The target is a bacterial thioredoxin domain.

Target sequence: MLTLETPQQLAEALAQHPGLLLLIGGKDCGVCQVLKPKIASLLVTEFPAMTLAYIDCQASGEVLCGQIGVFSLPVVRVFFHGDSFGELTRVFSMADIKNLLERPYSLCFN

Starting minibinder sequence: SAELEERLRIAYRLHRKMEKVSGGSIEPKMLRRLNKLFLELARSGRITERQKDQFIKLVRNIAKDQSPEVQELAREIIELIR

Modelled complex:
């Protein structure tokens, strides 16, 4: 899991990893802290080519969250080859994340 | 359909090869448009005739003025989508 603090770190992660799931959360966001380990497990077991990146809007990533326009939590953004493909905001399930990934992941990596 | 998904998967790999073979000569904006179209088609699992025409036009435009090697890969990609 990558923890990102700056726009340069985000740009580098997008360039280096063909599949990237960006979790945007916060240390004081209970839902975000529950999602983080569940997403990590989902990627390791079912989507191993995806890299998990995390931004903590309530800690080291506060400035970055403002720069990328995130003002409510949680947010999941999905990228393939550096291109934004999908976003889930505030209220979503692990099934929603899986459905977002499944077909584009197969295209790119299977 | 499973046949479409297989065709898209093969075409996608040729698209990545075409980018590599081009050595950076293809305009990045065109490559981003093509990659996004591939991902949209994969997510929906279907392709309309309008989307086929859009896809073919974009691939031809990308290959315009490119090396014979890039143009051959573009032809293969188009045949998989038809």
């Amino acid at each position: 899991m990558l923890t990102l603090e700056t726009p340069q770190q985000l740009a580098e992660a997008l360039a280096q990893h063909p599949g990237l799931l960006l979790l945007i959360g916060g240390k004081d966001c209970g839902v975000c802290q529950v999602l983080k380990p569940k997403i990590a497990s989902l990627l390791v077991t079912e989507f191993p080519a995806m890299t998990l990146a995390y931004i903590d809007c309530q800690a080291s990533g506060e400035v970055l969250c403002g720069q990328i326009g995130v003002f409510s939590l949680p947010v999941v953004r999905v990228f393939f080859h550096g291109d934004s493909f999908g976003e889930l905001t505030r209220v979503f399930s692990m099934a929603d994340i899986k459905n977002l990934l499944e077909r584009p992941y197969s295209l790119c990596f299977n | 359909s499973a046949e479409l998904e297989e065709r898209l998967r093969i075409a996608y790999r040729l698209h990545r090869k075409m980018e590599k073979v081009s050595g950076g000569s293809i305009e990045p904006k065109m490559l981003r448009r093509l990659n996004k179209l591939f991902l949209e088609l994969a997510r929906s699992g279907r392709i309309t005739e309008r989307q086929k025409d859009q896809f073919i036009k974009l691939v031809r435009n990308i290959a315009k003025d490119q090396s014979p090697e890039v143009q051959e890969l573009a032809r293969e990609i188009i045949e998989l989508i038809r």

All structures and outcomes described here were computed, with each effect judged at the modelled interface rather than measured.

The first mutant of the starting binder combined N35E, L39V and E79A, and was predicted to weaken binding. It could not be placed reliably on the target. In the parent (the best design so far), two of these positions on helix 2 were in contact: N35 hydrogen-bonded to target D83, and L39 packed against target F80, F85 and P104. Glutamate may have been repelled by D83, and valine may have been too short for the hydrophobic patch. E79, on helix 4, had no stable contact.

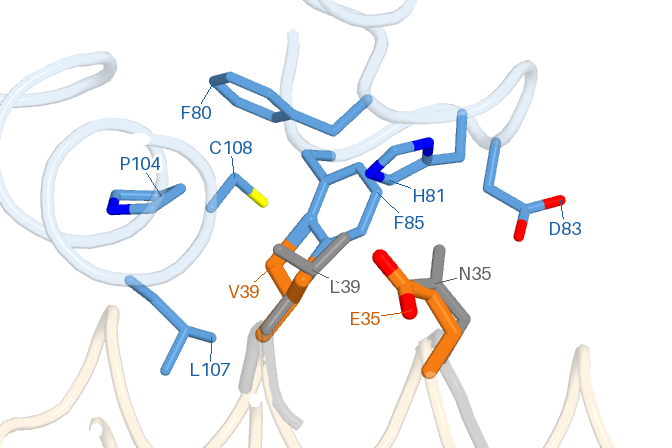
Binder replacements L39V and N35E near target F80, D83, F85 and P104, with old side chains in gray, new ones in orange and target residues in blue. Only one of the repeated predictions is pictured each time, with dashes for its possible hydrogen bonds; some don't hold up in repeat predictions, and the text doesn't count them.

R32A, F38V and R43L, all on helix 2, gave a large predicted loss. The parent's R43 had lain against target F85, with its backbone hydrogen-bonded to target R103, while R32 and F38 only grazed target D83 and L107, respectively. The mutant had no dependable binding position, so the loss could not be traced to any one replacement.

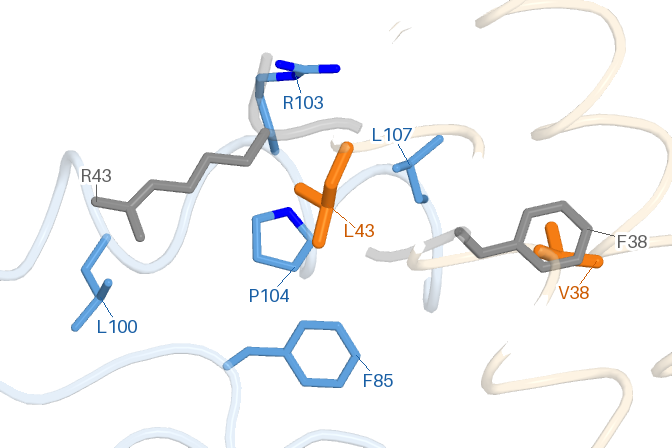
R43L and F38V with target F85, R103, P104 and L107.

Pairing Y12H with R32Y was expected to hurt badly, and the binding mode became uncertain. On helix 1, Y12 had done two jobs, hydrogen-bonding to target H81 and packing against target L107 and C108. The smaller, more polar histidine probably covered that surface less well, although a bulky ring at binder position 32 may also have contributed.

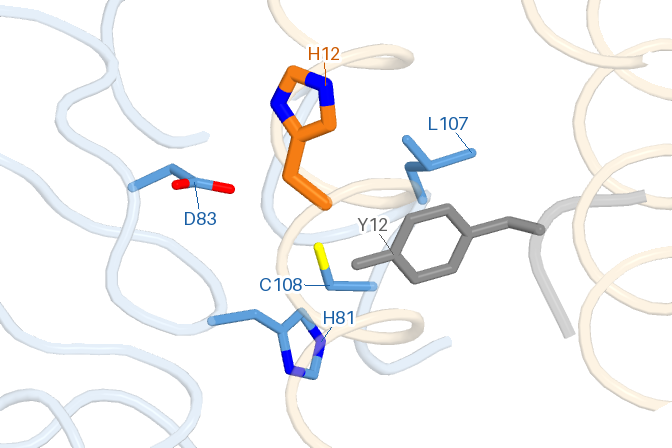
Y12H overlaid on the parent's pose, with target H81, L107 and C108.

R13K with S44K left predicted binding about the same, and the parent was retained. On helix 1, K13 kept the arginine's hydrogen bond to the backbone of target N110. On helix 2, position 44 still bonded to target R103 through its own backbone, which needs no particular side chain. Binder N35 added packing against target D83, to no evident benefit.

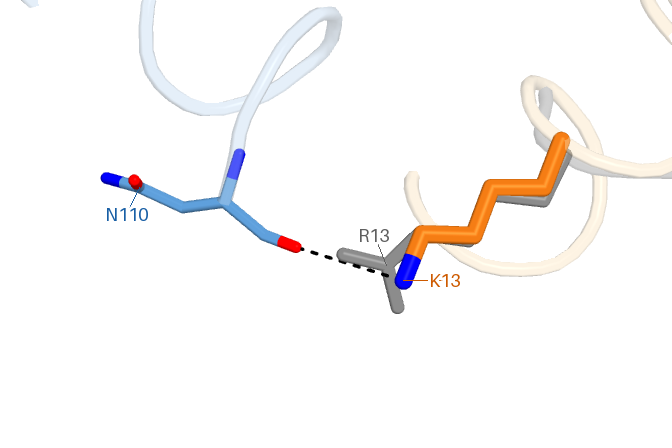
R13K beside target N110.

A mutant carrying Y12Q, R43F and G45P was predicted to weaken binding greatly. No reliable complex emerged. Glutamine can form hydrogen bonds, but it lacks the ring that Y12 had laid on target L107 and C108. Phenylalanine replaced a flexible side chain next to target F85, and proline may have strained the loop after helix 2, where G45 had brushed target R103.

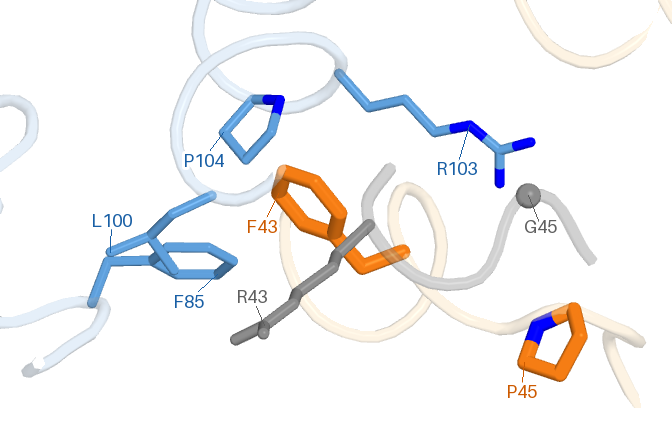
R43F and G45P overlaid on the parent's pose, near target F85, R103 and P104.

A large predicted loss followed from R16K, F38R and R43H, which left the binder without a well-defined position. R16, on helix 1, had both packed against and hydrogen-bonded to target H81. F38R put a charge near the hydrophobic target L107, and R43H altered the contact with target F85. Any of these could have been responsible.

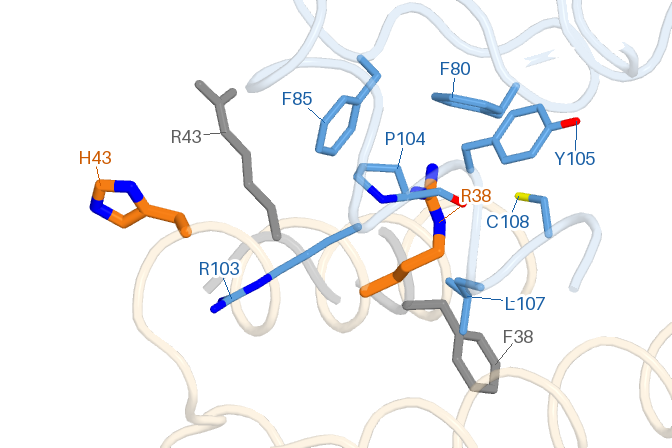
R43H and F38R overlaid on the parent's pose, with target F85, R103, P104 and L107.

Together, R13K, R43Q and N61R were expected to help, and this mutant became the parent. Q43 kept the arginine's packing on target F85 and the backbone bond to target R103, and it also packed against target P104. A neutral, unbranched side chain may sit more easily beside the positive R103. K13 still bonded to the backbone of target N110, and position 61, on helix 3, made no lasting contact before or after. Elsewhere, binder N35 packed against target D83, and binder K36 gained a hydrogen bond to the backbone of target S84. R43Q was the most plausible contributor, but it was not tested alone.

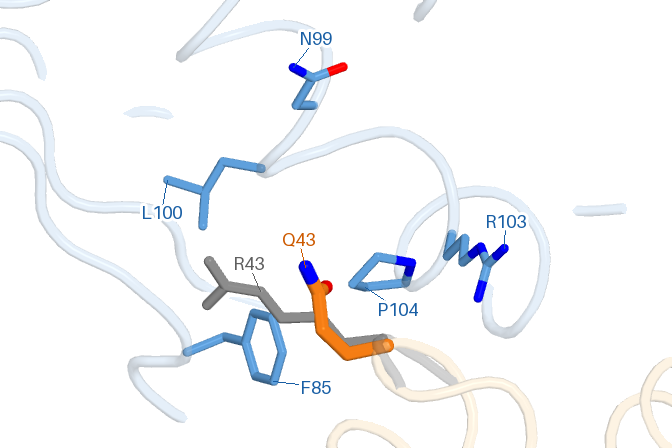
R43Q among target F85, N99, L100, R103 and P104.

L8V, F38E and L39M were predicted to weaken binding sharply, and the mutant could not be positioned with confidence. L8, on helix 1, and F38 had only skimmed target L107, but a charged glutamate would be a poor neighbor for that leucine. Methionine kept position 39 hydrophobic, yet may not have matched the shape of leucine against target F80, F85 and P104.

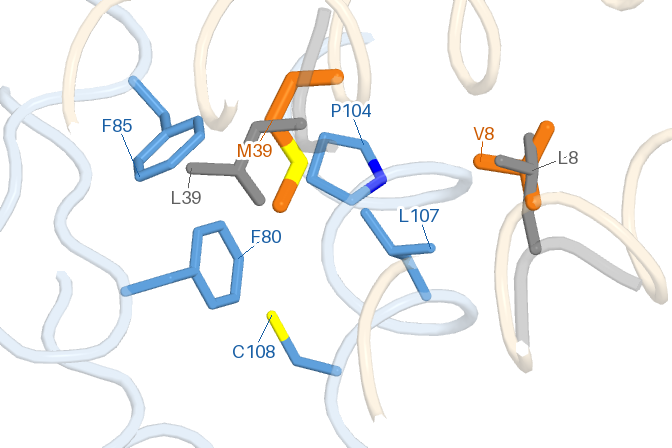
L39M and L8V with target F80, F85, P104 and L107.

The combination of Y12H, F38Y and E40L produced a large predicted loss, with no trustworthy binding mode. In this parent, Y12 packed against target H81, L107 and C108 and hydrogen-bonded to H81. F38 and E40 made only glancing contact with target L107 and F85, respectively. The repeated loss with Y12H suggested a need for tyrosine, though other replacements accompanied it each time.

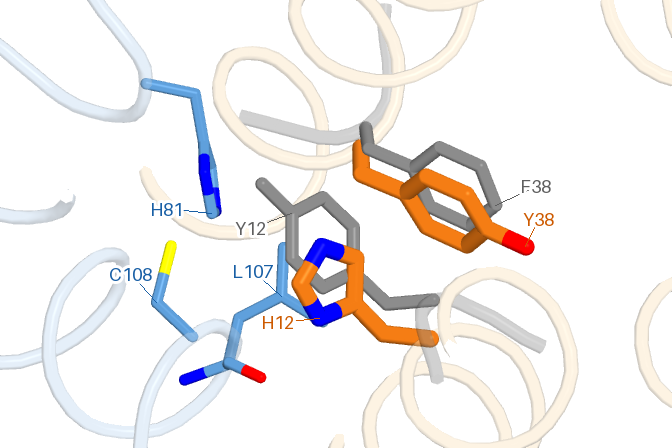
Y12H and F38Y near target H81, L107 and C108.

Two valines, L39V and Q43V, were expected to hurt. The model gave no dependable placement. Both of the parent's residues had packed against target F85 and P104, with L39 also reaching target F80. Valine is short and branches close to the backbone, so it probably reached less of this surface and may have made helix 2 less stable.

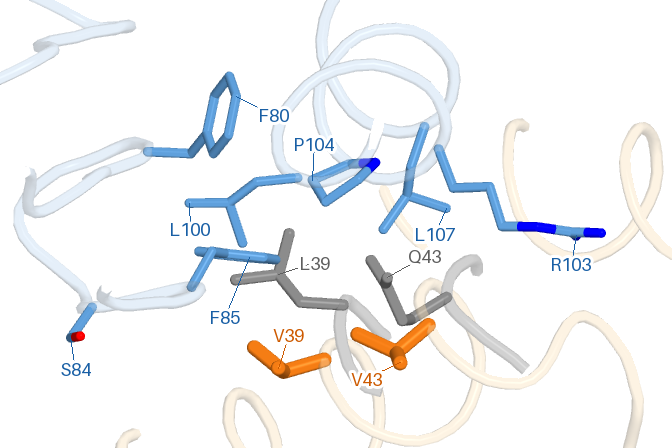
L39V and Q43V facing target F80, F85, R103 and P104.

K36I with F55M brought a large predicted gain, and both were carried forward. On helix 2, K36 gave up its hydrogen bond to the backbone of target S84, and I36 rested only lightly on target D83, S84 and F85. Binder E40 now packed against F85, while binder N35 lost its packing on D83. Position 55, on helix 3, had no stable target contact in either form. A compact hydrophobic residue may have let the helix settle against the target's strand, or M55 may have adjusted the binder's own packing. The contacts alone did not explain so large a gain.

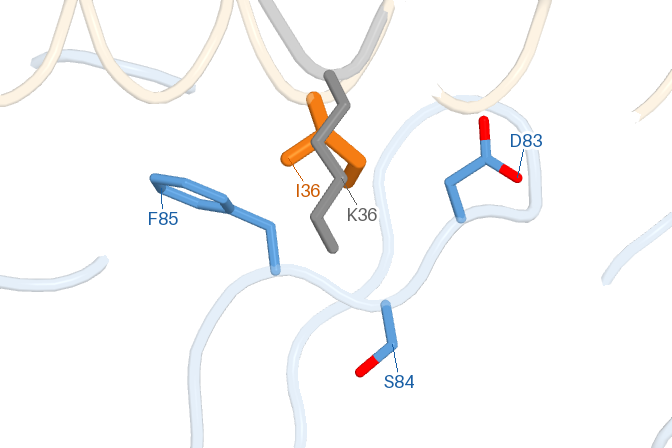
K36I next to target D83, S84 and F85.

E6R, I47M and Q54E made essentially no predicted difference and were not kept. They lay on helix 1, the loop after helix 2 and helix 3, respectively. None of these positions held a steady contact with the target before or after, which probably explained why even a charge reversal was tolerated.

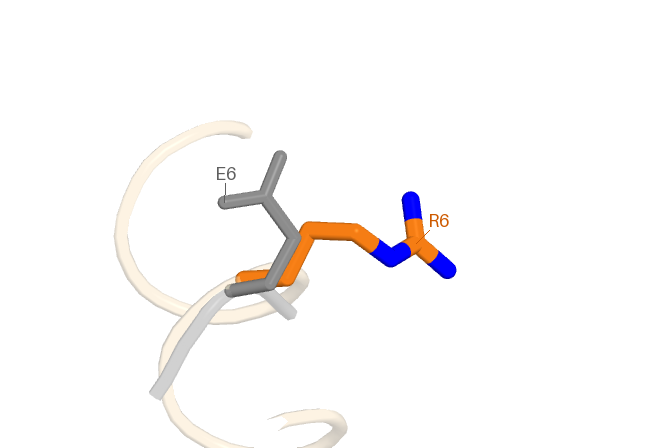
E6R, with no target residue close enough to be drawn.

L8I, N35E and the reversion I36K were expected to hurt severely. N35 had hydrogen-bonded to target D83 and the backbone of target F80, whereas E35 merely brushed target H81 and C108. Glutamate lacks asparagine's hydrogen-bond donor and carries the same charge as D83, which likely explained the lost bonds. K36 only grazed target S84, and position 8 stayed in slight contact with target L107. Binder Y12, E40 and Q43 also lost their packing on target H81, F85 and P104, respectively. A new hydrogen bond from binder R9 to target S106 did not compensate.

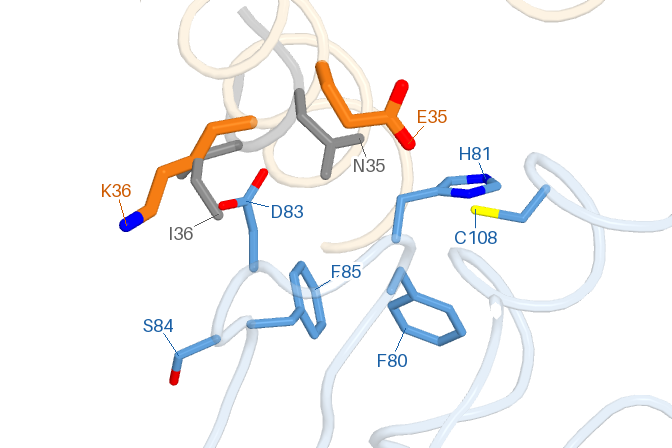
N35E and I36K with target F80, H81, D83, S84 and F85.

With R9N and I36Y, binding was predicted to weaken greatly. On helix 1, R9 had packed against target L107 and N110, but the shorter asparagine made only faint contact with target S106 and L107. Y36 packed against target F85 while binder E40 stopped doing so, perhaps because the large ring crowded it out. Binder R16 regained a hydrogen bond to target H81, which did not offset the loss.

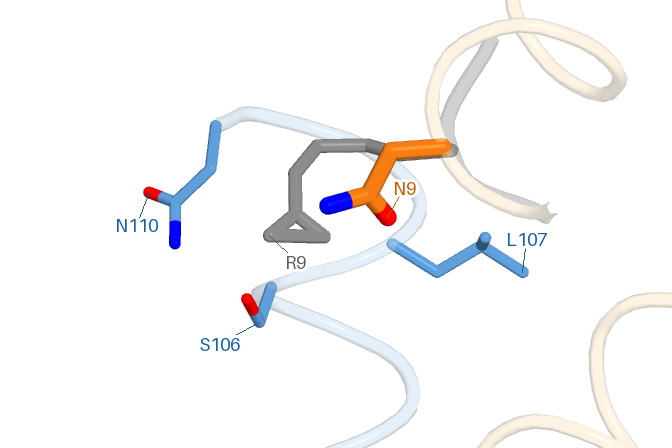
R9N near target S106, L107 and N110.

R16L, E19K and Q54E were predicted to strengthen binding, and all three passed into the new parent. L16 packed against target H81 as the arginine had, and K19, a turn further along helix 1, came into light contact with the same histidine. Leucine favors helices and may cover the ring with less loss of flexibility. The backbone of binder Q43 also recovered its hydrogen bond to target R103. Position 54 still had no stable contact, and Q54E had already appeared in a neutral mutant, so the helix 1 replacements were the likelier cause.

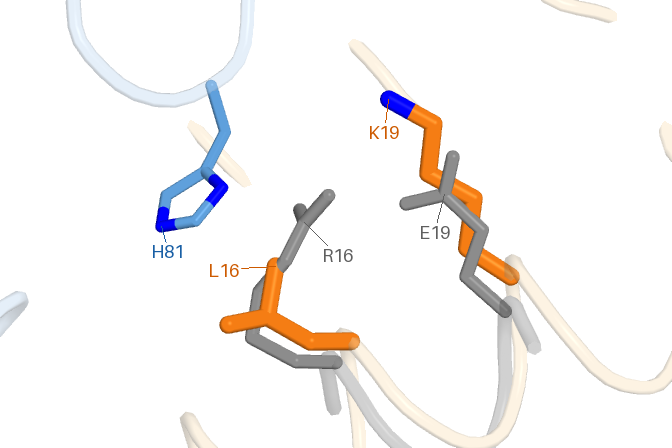
R16L and E19K beside target H81.

Two aspartates, L16D and E40D, led to a large predicted loss. Where L16 had packed against target H81 and E40 against target F85, each aspartate made only marginal contact. Binder I36, which packed against F85 in this parent, lost that contact too. E40D preserved the charge, suggesting that length mattered at that position. Aspartate has little carbon surface to lay on a ring and is also a poor helix former.

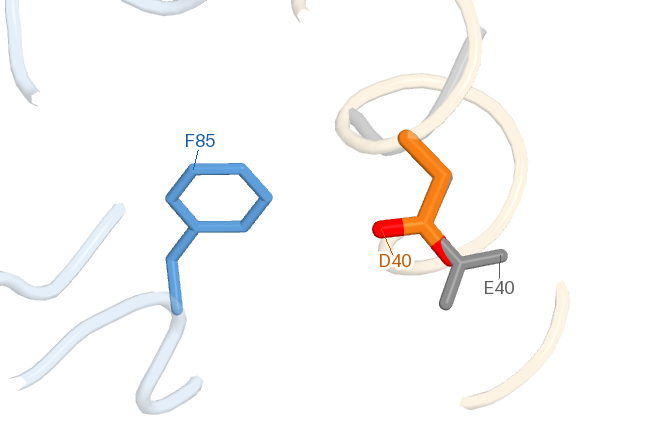
E40D beside target F85.

N35Y, L39M and Q43E were expected to hurt heavily, and no reliable complex was found. Tyrosine was probably too bulky to reproduce the bonds from N35 to target D83 and the backbone of target F80. The other replacements changed the shape at position 39 and added a charge at position 43, both of which had packed against target F85 and P104. Their separate effects could not be told apart.

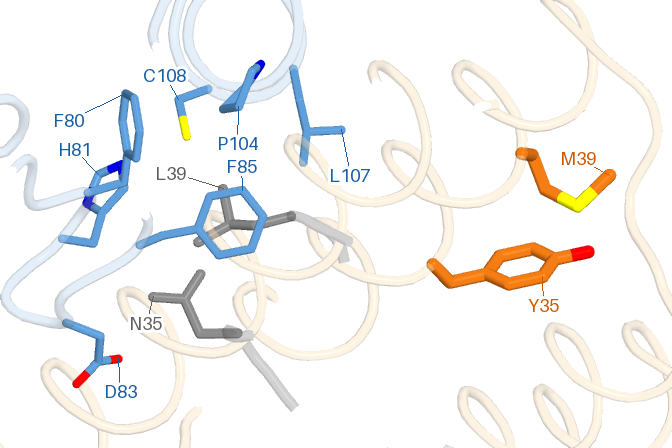
L39M and N35Y overlaid on the parent's pose, with target F80, D83, F85 and P104.

Combining R9N with E40V was predicted to weaken binding substantially. The binder moved to a different position on the target. N9 hydrogen-bonded to target R103 instead of packing against target L107 as R9 had, and V40 kept no steady contact where E40 had packed against target F85. Shortening both side chains may have removed support for the original arrangement.

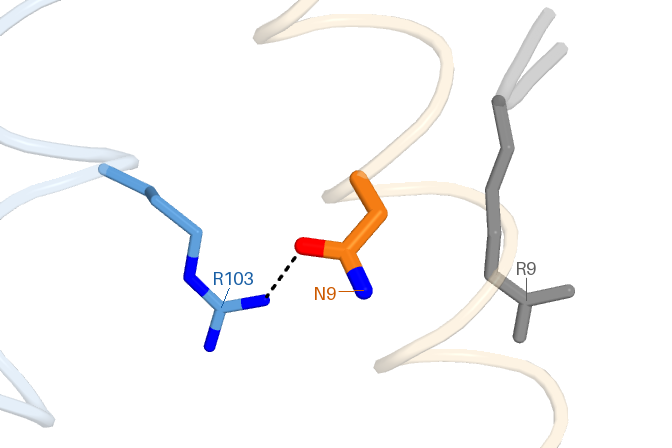
R9N near target R103, with the parent overlaid on the mutant's pose.

The best design overall was the mutant that added R16L, E19K and Q54E, and it also carried R13K, R43Q, N61R, K36I and F55M. It showed a large predicted gain over the start, with a confidently modelled interface.

Final sequence: SAELEERLRIAYKLHLKMKKVSGGSIEPKMLRRLNILFLELAQSGRITERQKDEMIKLVRRIAKDQSPEVQELAREIIELIR

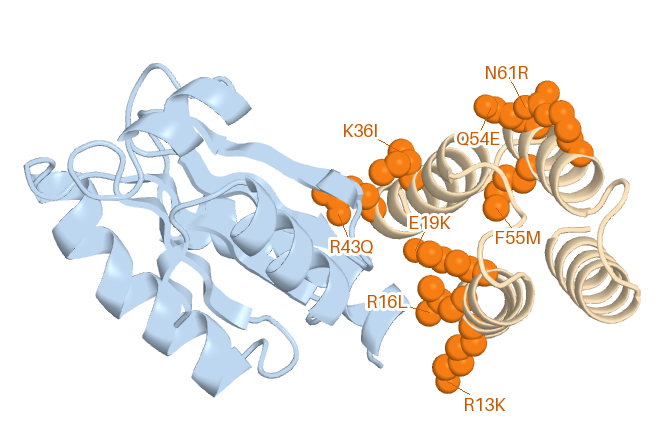
The final complex, with the target in pale blue, the binder in pale orange and side chains that differ from the start as orange spheres.

Since every mutant combined replacements, the preferences of single positions remained inferences. On helix 2, the predictions favored covering target F80, F85 and P104 with leucine at binder position 39. Around it, a compact isoleucine at 36, a full-length glutamate at 40 and a neutral glutamine at 43 all packed against F85. Asparagine at 35 supplied hydrogen bonds to target D83 and the backbone of F80. Binder R32 also lay against D83, and the small A42 against target L107.

On helix 1, the predictions favored tyrosine at 12 across target H81, L107 and C108, leucine at 16 against H81, and the long arginine at 9 against L107. They disfavored an acidic or bulky residue at 35, shorter side chains at 9 and 40, aspartate at 16, and valine or methionine at 39. Every mutant that replaced Y12 or F38 was also a predicted loss, as was every one that put anything but glutamine in place of residue 43. Overall, the predictions favored keeping close packing on the target's rings and hydrophobic residues, for which an added hydrogen bond was no substitute.